Side-chain replacements in a minibinder against YdeE

The target is the predicted transcriptional regulator YdeE, which contains an AraC-type DNA-binding domain.

Target sequence: MALSILLLNEGMRCMKQIQSAELIGKEAATMIGLKWEGTFAEAGAGGIRKVQTEFKRRLHEIKNMMHPDELLGLSYHMTETGFVHYVAVQVDDVAFPNVPEGMVQFEVPAHDYVKYTHIKGESIESSYHLIYAWIEEQGLFLSNEPLTHYEVYPMKQDSNDHEPEFNIFVPVNKKS

Starting binder sequence: GAREIRIQELKEFARAAIPYLLSFFAKIKNGNLSGEMMEKTKRQYRNDKAYYEGFQKALAEAQQ

The predicted pose of the binder on its target:
Amino acid sequence: MALSILLLNEGMRCMKQIQSAELIGKEAATMIGLKWEGTFAEAGAGGIRKVQTEFKRRLHEIKNMMHPDELLGLSYHMTETGFVHYVAVQVDDVAFPNVPEGMVQFEVPAHDYVKYTHIKGESIESSYHLIYAWIEEQGLFLSNEPLTHYEVYPMKQDSNDHEPEFNIFVPVNKKS
Amino acid sequence: GAREIRIQELKEFARAAIPYLLSFFAKIKNGNLSGEMMEKTKRQYRNDKAYYEGFQKALAEAQQ
């Protein structure tokens, strides 16, 4: 009795983690966004949140938005003491793009990702630990792309919400 | 109060900076770096680790 109950609980915990993470392929995508670059201390002081607020205020300037309900945050390994982050939306790839002043257009290449849904109220740190543990357990390999990961937030979610929900995407390869 | 403001600041750091730091640590562990990049990365890693450990200490203190 007790052993069977223990094994069931461990199995349910394992299935929950597996169901929360999945390998998915994504096509190349064109983004328009605002670039942030800074230190970890500046990010912790709300530097990226200020960019999110400004970007949302200016969304009406973007004419070819593909997924108006999705706000992206994309992180790149770029500096010795910090990183680069883009707050962005996906747009149609057009021959003569209309890029609002101070914004940038950039490409995210087609790639495989591990997708993980971060549930509101859970630890963000734990979610990232779970993602990387899952990647290793599945025999997947981290990508060499400068993009370290990106997050997709519901556009209507309050940017000042301290316990947001969002999807996490980590680029991976099936072979080393 | 002051305690609530500190918790809010720690939550902001967890949202904005911790995901990048953990991704960076994972790439170091995976060995996806050149020799010159490795030396810069070791310095970055030491700085980031110290900052991350300071964050963990502050979080534990705020939750007491």
């Amino acid at each position: 009795m007790a052993l069977s109950i223990l094994l069931l609980n461990e199995g349910m915990r394992c299935m929950k983690q597996i169901q929360s993470a999945e390998l998915i392929g994504k096509e190349a995508a064109t983004m328009i966004g605002l670039k942030w670059e800074g230190t970890f201390a500046e990010a912790g002081a709300g530097g990226i949140r200020k960019v999110q607020t400004e970007f949302k205020r200016r969304l009406h300037e973007i004419k070819n938005m593909m997924h108006p309900d999705e706000l992206l945050g994309l992180s790149y390994h770029m500096t010795e003491t910090g990183f680069v982050h883009y707050v962005a939306v996906q747009v149609d790839d057009v021959a003569f793009p209309n890029v609002p002043e101070g914004m940038v257009q950039f490409e995210v290449p087609a790639h495989d990702y591990v997708k993980y849904t971060h549930i509101k109220g859970e630890s963000i740190e734990s979610s990232y630990h779970l993602i990387y543990a899952w990647i290793e357990e599945q025999g997947l390999f981290l990508s060499n792309e400068p993009l370290t990961h990106y997050e997709v937030y519901p556009m209507k979610q309050d940017s000042n919400d301290h316990e947001p929900e969002f999807n996490i995407f980590v680029p991976v390869n099936k072979k080393s | 109060g002051a305690r609530e403001i500190r918790i809010q600041e720690l939550k902001e750091f967890a949202r904005a900076a911790i995901p990048y730091l953990l991704s960076f640590f994972a790439k170091i562990k995976n060995g996806n770096l050149s020799g010159e990049m490795m030396e810069k990365t070791k310095r970055q890693y030491r700085n980031d680790k110290a900052y991350y450990e300071g964050f963990q200490k502050a979080l534990a203190e705020a939750q007491q």

All structures, and the effect of every sequence change, are computed rather than measured.

What does p.Tyr20Phe, in the binder's first helix, do to its predicted affinity for the target? Nothing meaningful, so the starting design remains the running best. Tyrosine lies against target Phe40, His77, Phe83 and Thr148 and hydrogen-bonds to His77. Phenylalanine gives up that bond but keeps those neighbours and adds Ser75, Tyr76 and His149, suggesting that the hydroxyl is dispensable.

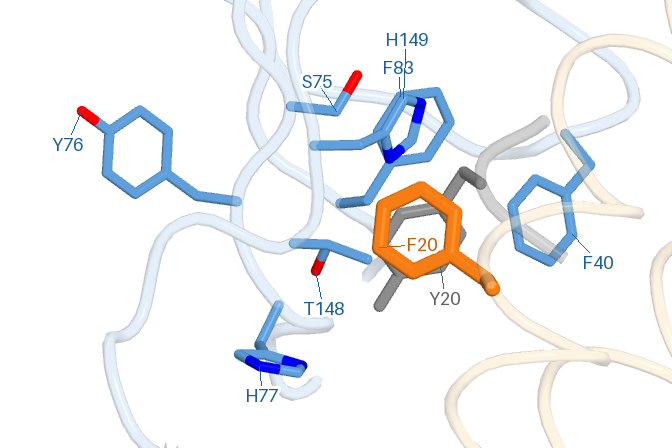
Binder p.Tyr20Phe, old side chain gray and new orange, with target residues including Phe40, His77 and Phe83 in blue. The close-ups each come from a single predicted structure, whose polar contacts are dashed; only those that persist from model to model count as bonds in the text.

Would p.Ser23Asp in the first helix, with p.Arg43Lys in the second, make this design worse or better at binding? Neither, by prediction, and the pair is set aside. Binder Ser23 only grazes the target, whereas Asp23 rests against target Leu142 and Thr148. Binder Lys43 forms a salt bridge with target Glu80, where arginine had no stable partner. Binder Tyr52 loses its hydrogen bond to target Glu125, which may offset these gains.

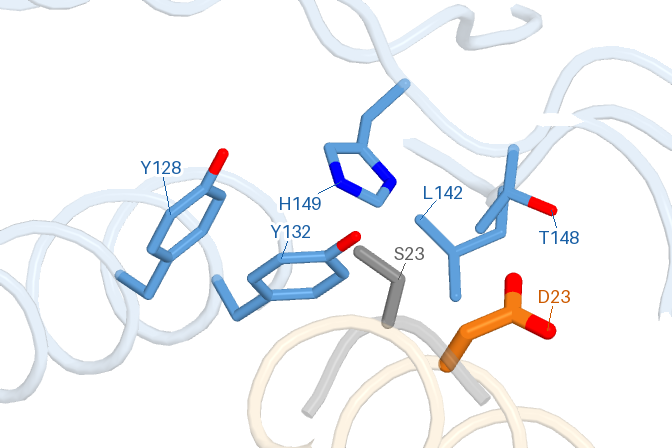
Binder p.Ser23Asp near target Tyr132, Leu142 and Thr148.

How does binding fare with p.Lys29Tyr, late in the first helix? It is predicted to be impaired, so lysine stays. Binder Lys29 makes a salt bridge with target Glu136, which an uncharged tyrosine cannot form. That loss is a plausible cause, although the new design cannot be placed reliably on the target.

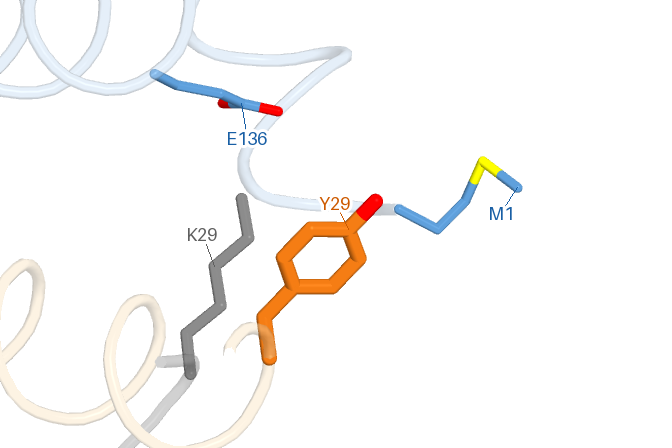
Binder p.Lys29Tyr with target Met1 and Glu136.

What's the verdict on p.Pro19Leu with p.Leu21Tyr, both in the first helix? Unfavourable, with far weaker predicted binding, and neither is kept. In the running best, Pro19 nestles against target Tyr128 and His149. Both replacements add bulk and might crowd the interface, but the new binding arrangement is uncertain and their effects cannot be separated.

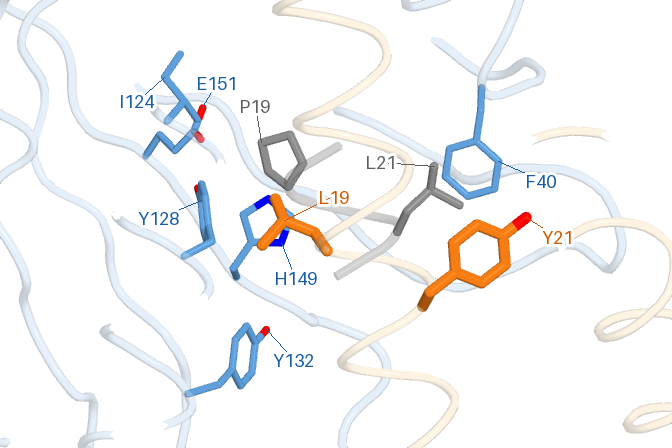
Binder p.Pro19Leu and p.Leu21Tyr near target Phe40, Tyr128 and His149.

What do p.Lys27Ala and p.Asn30Gln, toward the end of the first helix, do to affinity? Predicted affinity holds steady, and the running best stands. Binder Lys27 hydrogen-bonds to the target backbone at Ser143 and Glu145, while alanine merely brushes Leu142. Binder Asn30 leans on target Leu142, and the longer glutamine bonds to the backbone of Leu140 and Leu142 and touches Phe141. A loss and a gain may be cancelling.

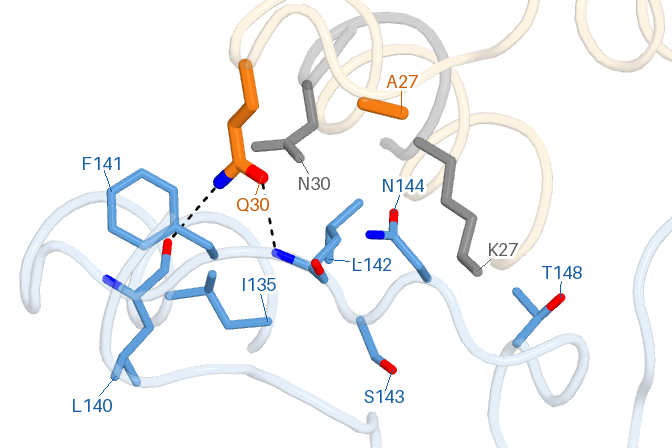
Binder p.Lys27Ala and p.Asn30Gln beside target Leu140, Phe141, Leu142 and Ser143.

Would p.Ile18Lys, in the first helix, make binding worse or better? Better, according to the prediction, and this design becomes the running best. Isoleucine sets a hydrophobic side chain against the target's acidic Glu125, whereas lysine forms a salt bridge with it. Matching the charge probably helps, though other contacts also change: binder Gln44, for example, gains a hydrogen bond to target His77.

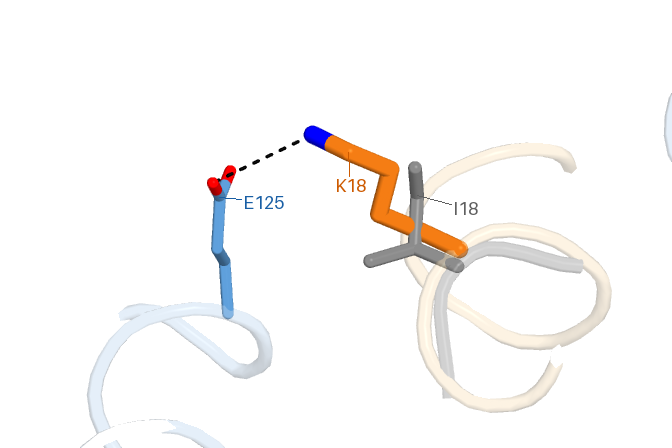
Binder p.Ile18Lys beside target Glu125.

What is the binding outcome of p.Glu12Phe with p.Phe13Leu, neighbours in the first helix? Predicted binding is greatly impaired, and both are dropped. Binder Glu12 forms a salt bridge with target Arg49, and binder Phe13 covers target Phe40, Ala41 and Gly44. The new design has no dependable placement. Losing the charge pair could be costly, but neither replacement can be blamed individually.

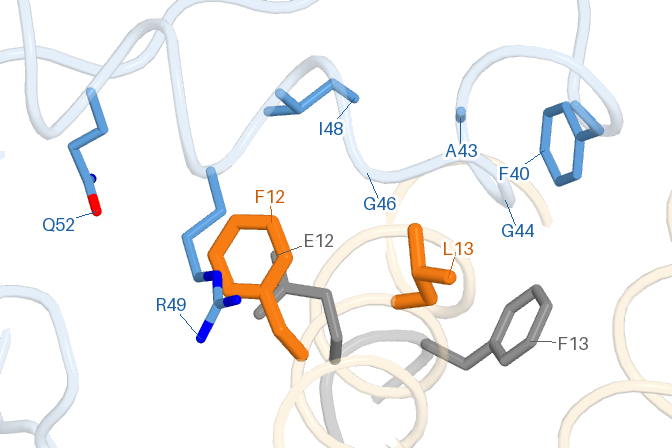
Binder p.Glu12Phe and p.Phe13Leu near target Phe40, Gly44 and Arg49.

What's the verdict on p.Ala26Pro, in the first helix? Strongly unfavourable for predicted binding, so alanine stays. Binder Ala26 sits against target Tyr132, while the proline's contacts cannot be established. Proline lacks the backbone hydrogen that a helix uses for its internal bonds, so it may distort this stretch, even though the binder accommodates one at position 19.

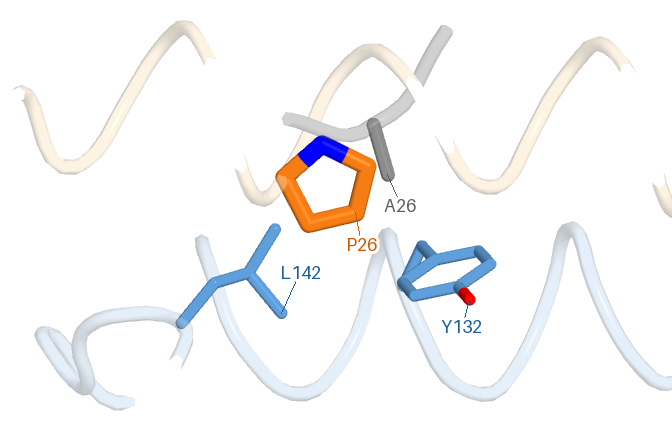
Binder p.Ala26Pro, overlaid on the earlier design's pose, with target Tyr132 and Leu142.

What do p.Tyr20Pro and p.Ser23Asn, about a helical turn apart, do to affinity? They lower predicted affinity sharply and are discarded. In the running best, Tyr20 contacts target His77, Gly82, Phe83 and His149, with a hydrogen bond to the Gly82 backbone. Proline touches Phe40, Phe83 and His149 and lacks that bond. Binder Asn23 improves on serine's faint contact by bonding to target Tyr132 and the Thr148 backbone. Losing the aromatic ring, or having consecutive prolines in a helix, may outweigh those additions.

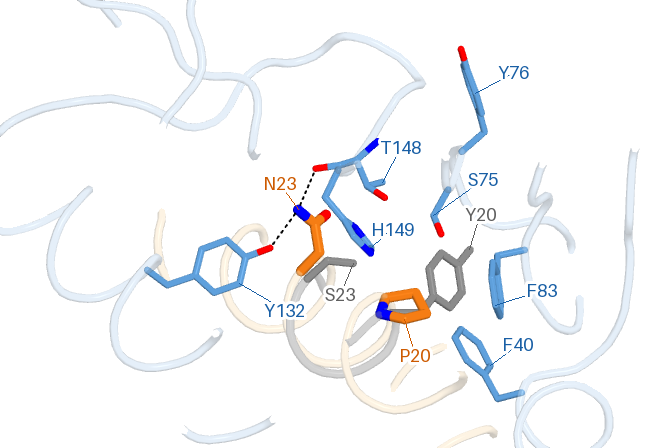
Binder p.Tyr20Pro and p.Ser23Asn among target Phe40, Phe83, Tyr132, Thr148 and His149.

Would p.Glu9Val with p.Tyr20Ile, both in the first helix, make binding worse or better? Far worse, as modelled, and the running best is unchanged. Binder Glu9 only skims target Gly44 and Ala45, whereas binder Tyr20 is lodged among target His77, Phe83 and His149. Isoleucine may be a poor substitute for a flat ring there, but the new contacts are unknown and valine could contribute too.

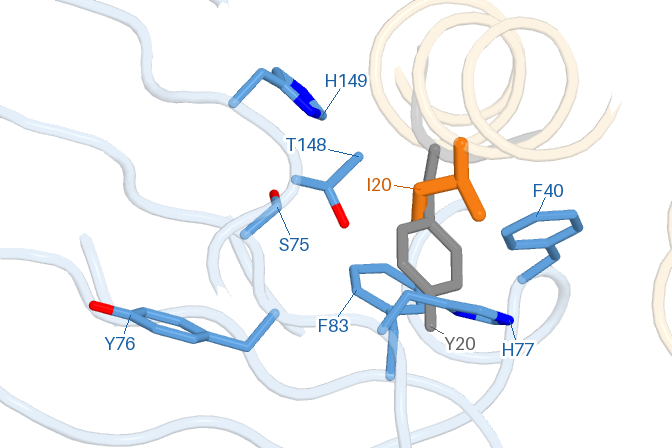
Binder p.Tyr20Ile among target Phe40, His77, Phe83 and His149.

How does binding fare with p.Gln44His, in the second helix? It is predicted to be severely impaired, so glutamine is retained. Binder Gln44 touches target Glu80 and hydrogen-bonds to His77 and the Gly82 backbone. A rigid histidine ring may be unable to reproduce the flexible amide's geometry, although no trustworthy model of the new complex confirms this.

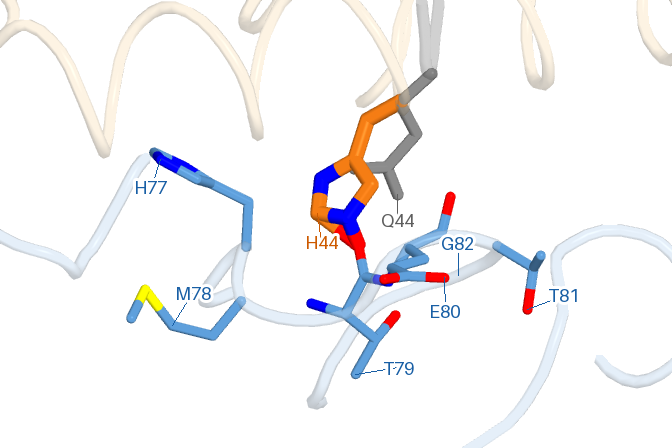
Binder p.Gln44His beside target His77, Glu80 and Gly82.

What's the verdict on p.Pro19Tyr, in the first helix? Unfavourable, with much weaker binding expected, and it is not kept. Proline fits against target Tyr128 and His149, while the tyrosine design finds no convincing fit. Along with the earlier design containing Leu19, this suggests that there is little room for a larger side chain.

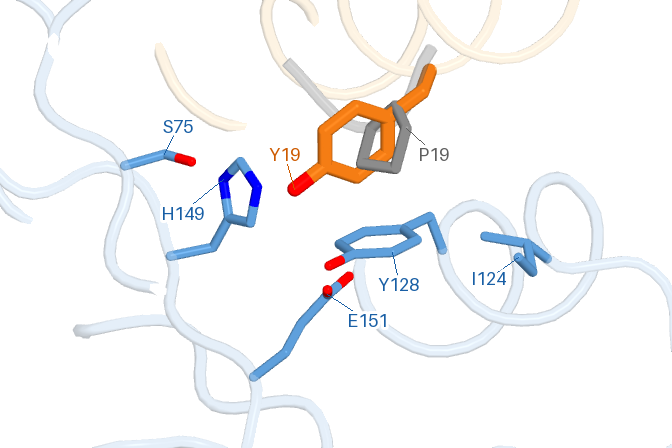
Binder p.Pro19Tyr, overlaid on the earlier design's pose, near target Tyr128, His149 and Glu151.

What does p.Phe13Trp, in the first helix, do to affinity? It lowers predicted affinity greatly and is set aside. Binder Phe13 lies against a target helix at Phe40, Ala41 and Gly44. Tryptophan's larger ring system may be hard to accommodate so close to that backbone, though its position is unresolved.

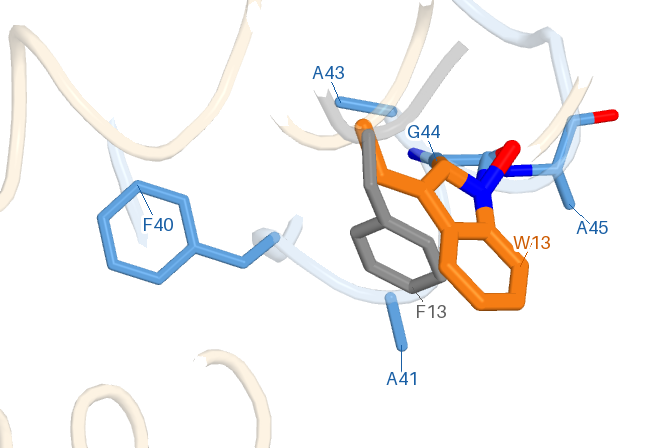
Binder p.Phe13Trp near target Phe40, Ala41 and Gly44.

Would p.Phe13Ser, at the same position, make binding worse or better? Far better, by prediction, and Ser13 joins Lys18 in the running best. Serine trades the ring's contacts for a hydrogen bond to the backbone of target Phe40. The binder shifts, bringing its Glu9 against target Gly44 and Ala45 and letting its Glu12 bond to target His162. A small polar residue probably lets the helices settle together more comfortably, which also fits the poor showing of the leucine and tryptophan designs.

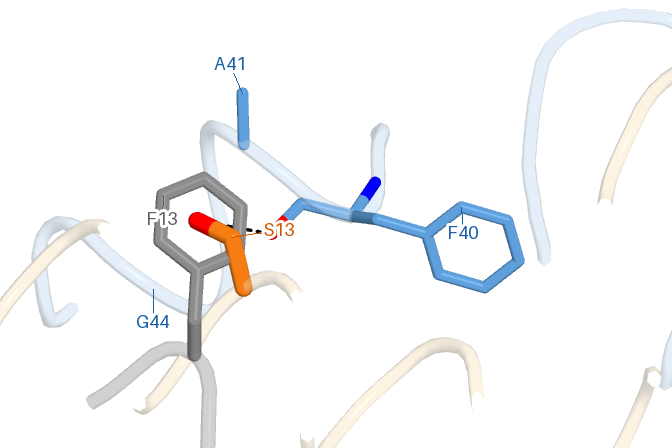
Binder p.Phe13Ser near target Phe40, Ala41 and Gly44.

What is the binding outcome of p.Glu12Asn with p.Tyr20Leu, both in the first helix? Predicted binding is impaired, so neither is carried forward. Binder Asn12 still touches target Gly44 but loses glutamate's salt bridge to Arg49 and hydrogen bond to His162. Binder Leu20 keeps target Phe40, His77, Phe83 and Thr148 as neighbours but no longer reaches Tyr76 or His149. Binder Arg15 also loses its links to target Glu151 and Tyr153. Any of these losses could matter.

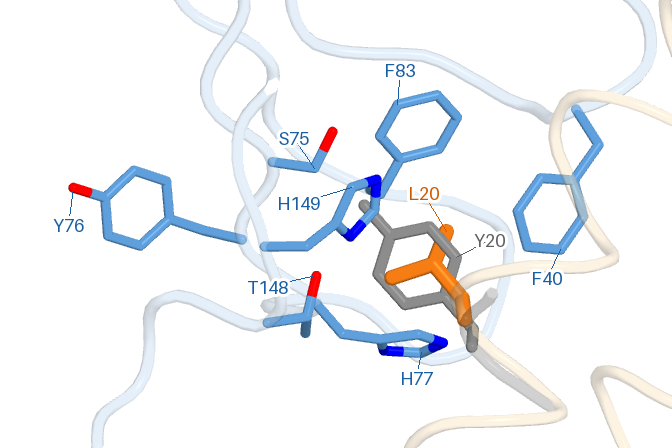
Binder p.Tyr20Leu among target Phe40, Tyr76, Phe83 and His149.

What's the verdict on p.Lys29Met, late in the first helix? Unfavourable, with far weaker computed binding, so lysine stays. Methionine is similarly long and flexible but cannot form the salt bridge with target Glu136. Its own contacts are uncertain, yet the setbacks with both methionine and tyrosine point to a need for positive charge.

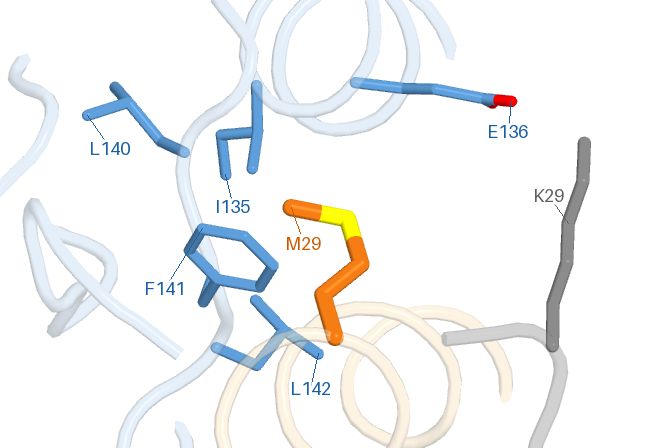
Binder p.Lys29Met, overlaid on the earlier design's pose, near target Glu136, Leu140 and Leu142.

What do p.Ala16Trp and p.Asn30Gln, both in the first helix, do to affinity? They raise predicted affinity, and both enter the running best. Binder Ala16 scarcely reaches target Phe40 and Ala43, whereas tryptophan presses against Ala43, Ile48, Phe83 and His85, apparently filling spare room. Binder Asn30 has no lasting contact at this stage, while glutamine bonds to the target backbone at Leu140 and Leu142 and meets Phe141. Both look useful, but neither is tested alone.

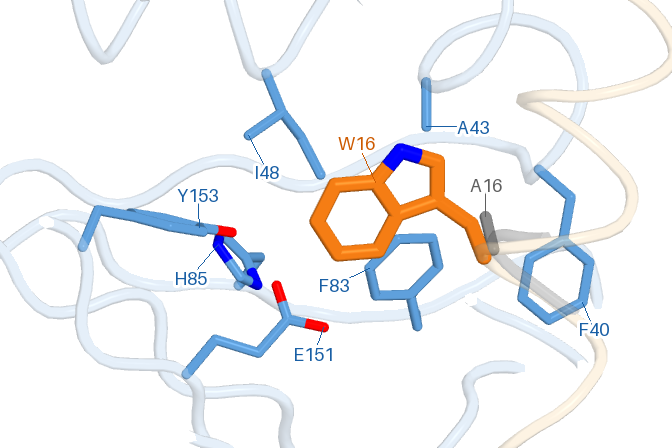
Binder p.Ala16Trp among target Ala43, Ile48, Phe83 and His85.

Would p.Ala14Leu, in the first helix, make binding worse or better? Neither, as predicted, and alanine stays. Both side chains only graze target Glu125, so the added bulk seems to find little to engage. Elsewhere, several binder contacts move from target Met78 to His77 without evident benefit.

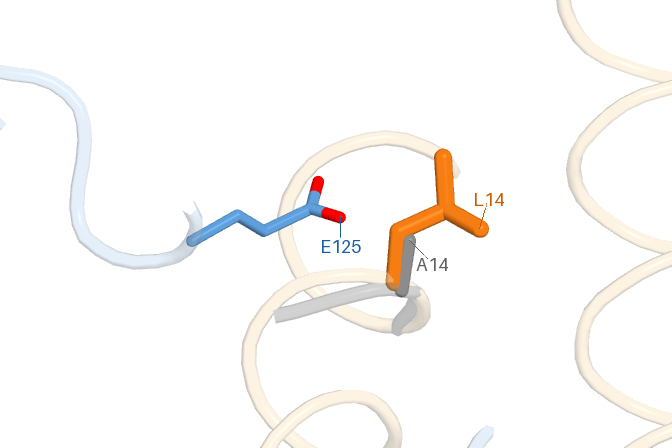
Binder p.Ala14Leu beside target Glu125.

How does binding fare when p.Ala14Leu is paired with p.Phe24Ser, further along the same helix? Predicted binding is essentially unchanged, and the running best stands. Binder Leu14 again hardly meets target Glu125. Binder Phe24 rests on target Met78, whereas serine has no consistent partner, suggesting that this ring contributes little.

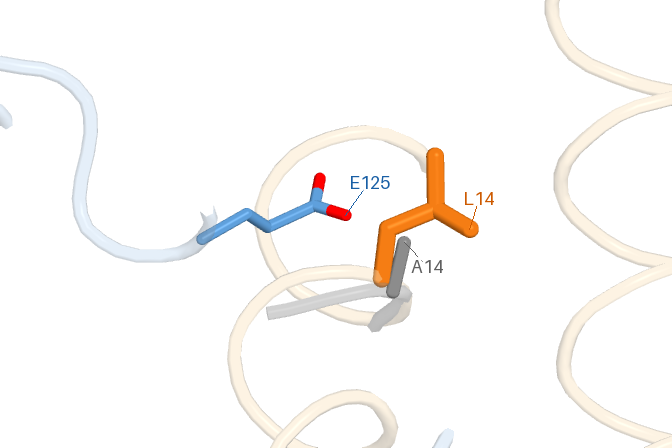
Binder p.Ala14Leu, in the paired design, beside target Glu125.

The best design overall carries p.Phe13Ser, p.Ala16Trp, p.Ile18Lys and p.Asn30Gln. Its interface is modelled with confidence, and it is predicted to bind far better than the starting design.

Its sequence: GAREIRIQELKESARWAKPYLLSFFAKIKQGNLSGEMMEKTKRQYRNDKAYYEGFQKALAEAQQ

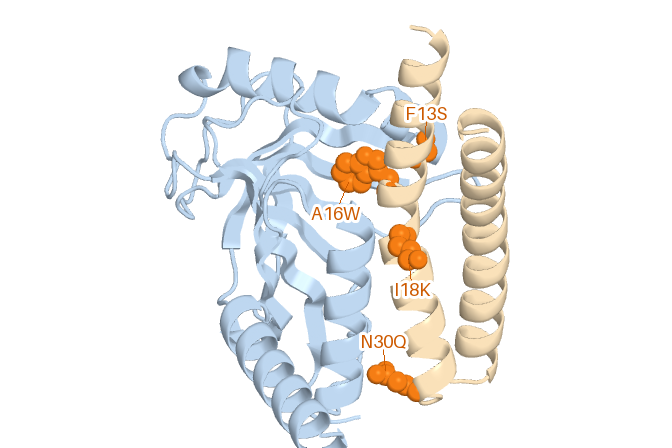
The whole final complex, with the target pale blue, the binder pale orange and side chains that differ from the start as orange spheres.

The predictions favour a binder whose first helix carries most of the interface. The clearest preferences are a small polar serine at binder position 13, against the backbone of target Phe40, and lysines at 18 and 29, facing target Glu125 and Glu136. In the final model Lys29 forms a salt bridge, while Lys18 simply lies against its partner. Binder Glu12 and Arg15 pair with target Arg49 and Glu151, though their individual worth is untested.

At binder position 20, the predictions favour an aromatic ring among target Phe40, Phe83 and His149. Tyrosine and phenylalanine serve about equally, and the other residues tried there fare worse, always alongside a second replacement. A large tryptophan at 16, reaching target Ile48 and His85, is favoured jointly with a glutamine at 30 that bonds to the backbone of a target loop. Compact Pro19 and Ala26 appear worth keeping in the binder, as does Gln44, although it has no steady contact in the final model.

The predictions argue against bulk at binder positions 13 and 19, uncharged residues at 29, proline at 26 and histidine at 44. Positions 14 and 24 tolerate the replacements tried, and extra contacts alone do not guarantee stronger predicted binding.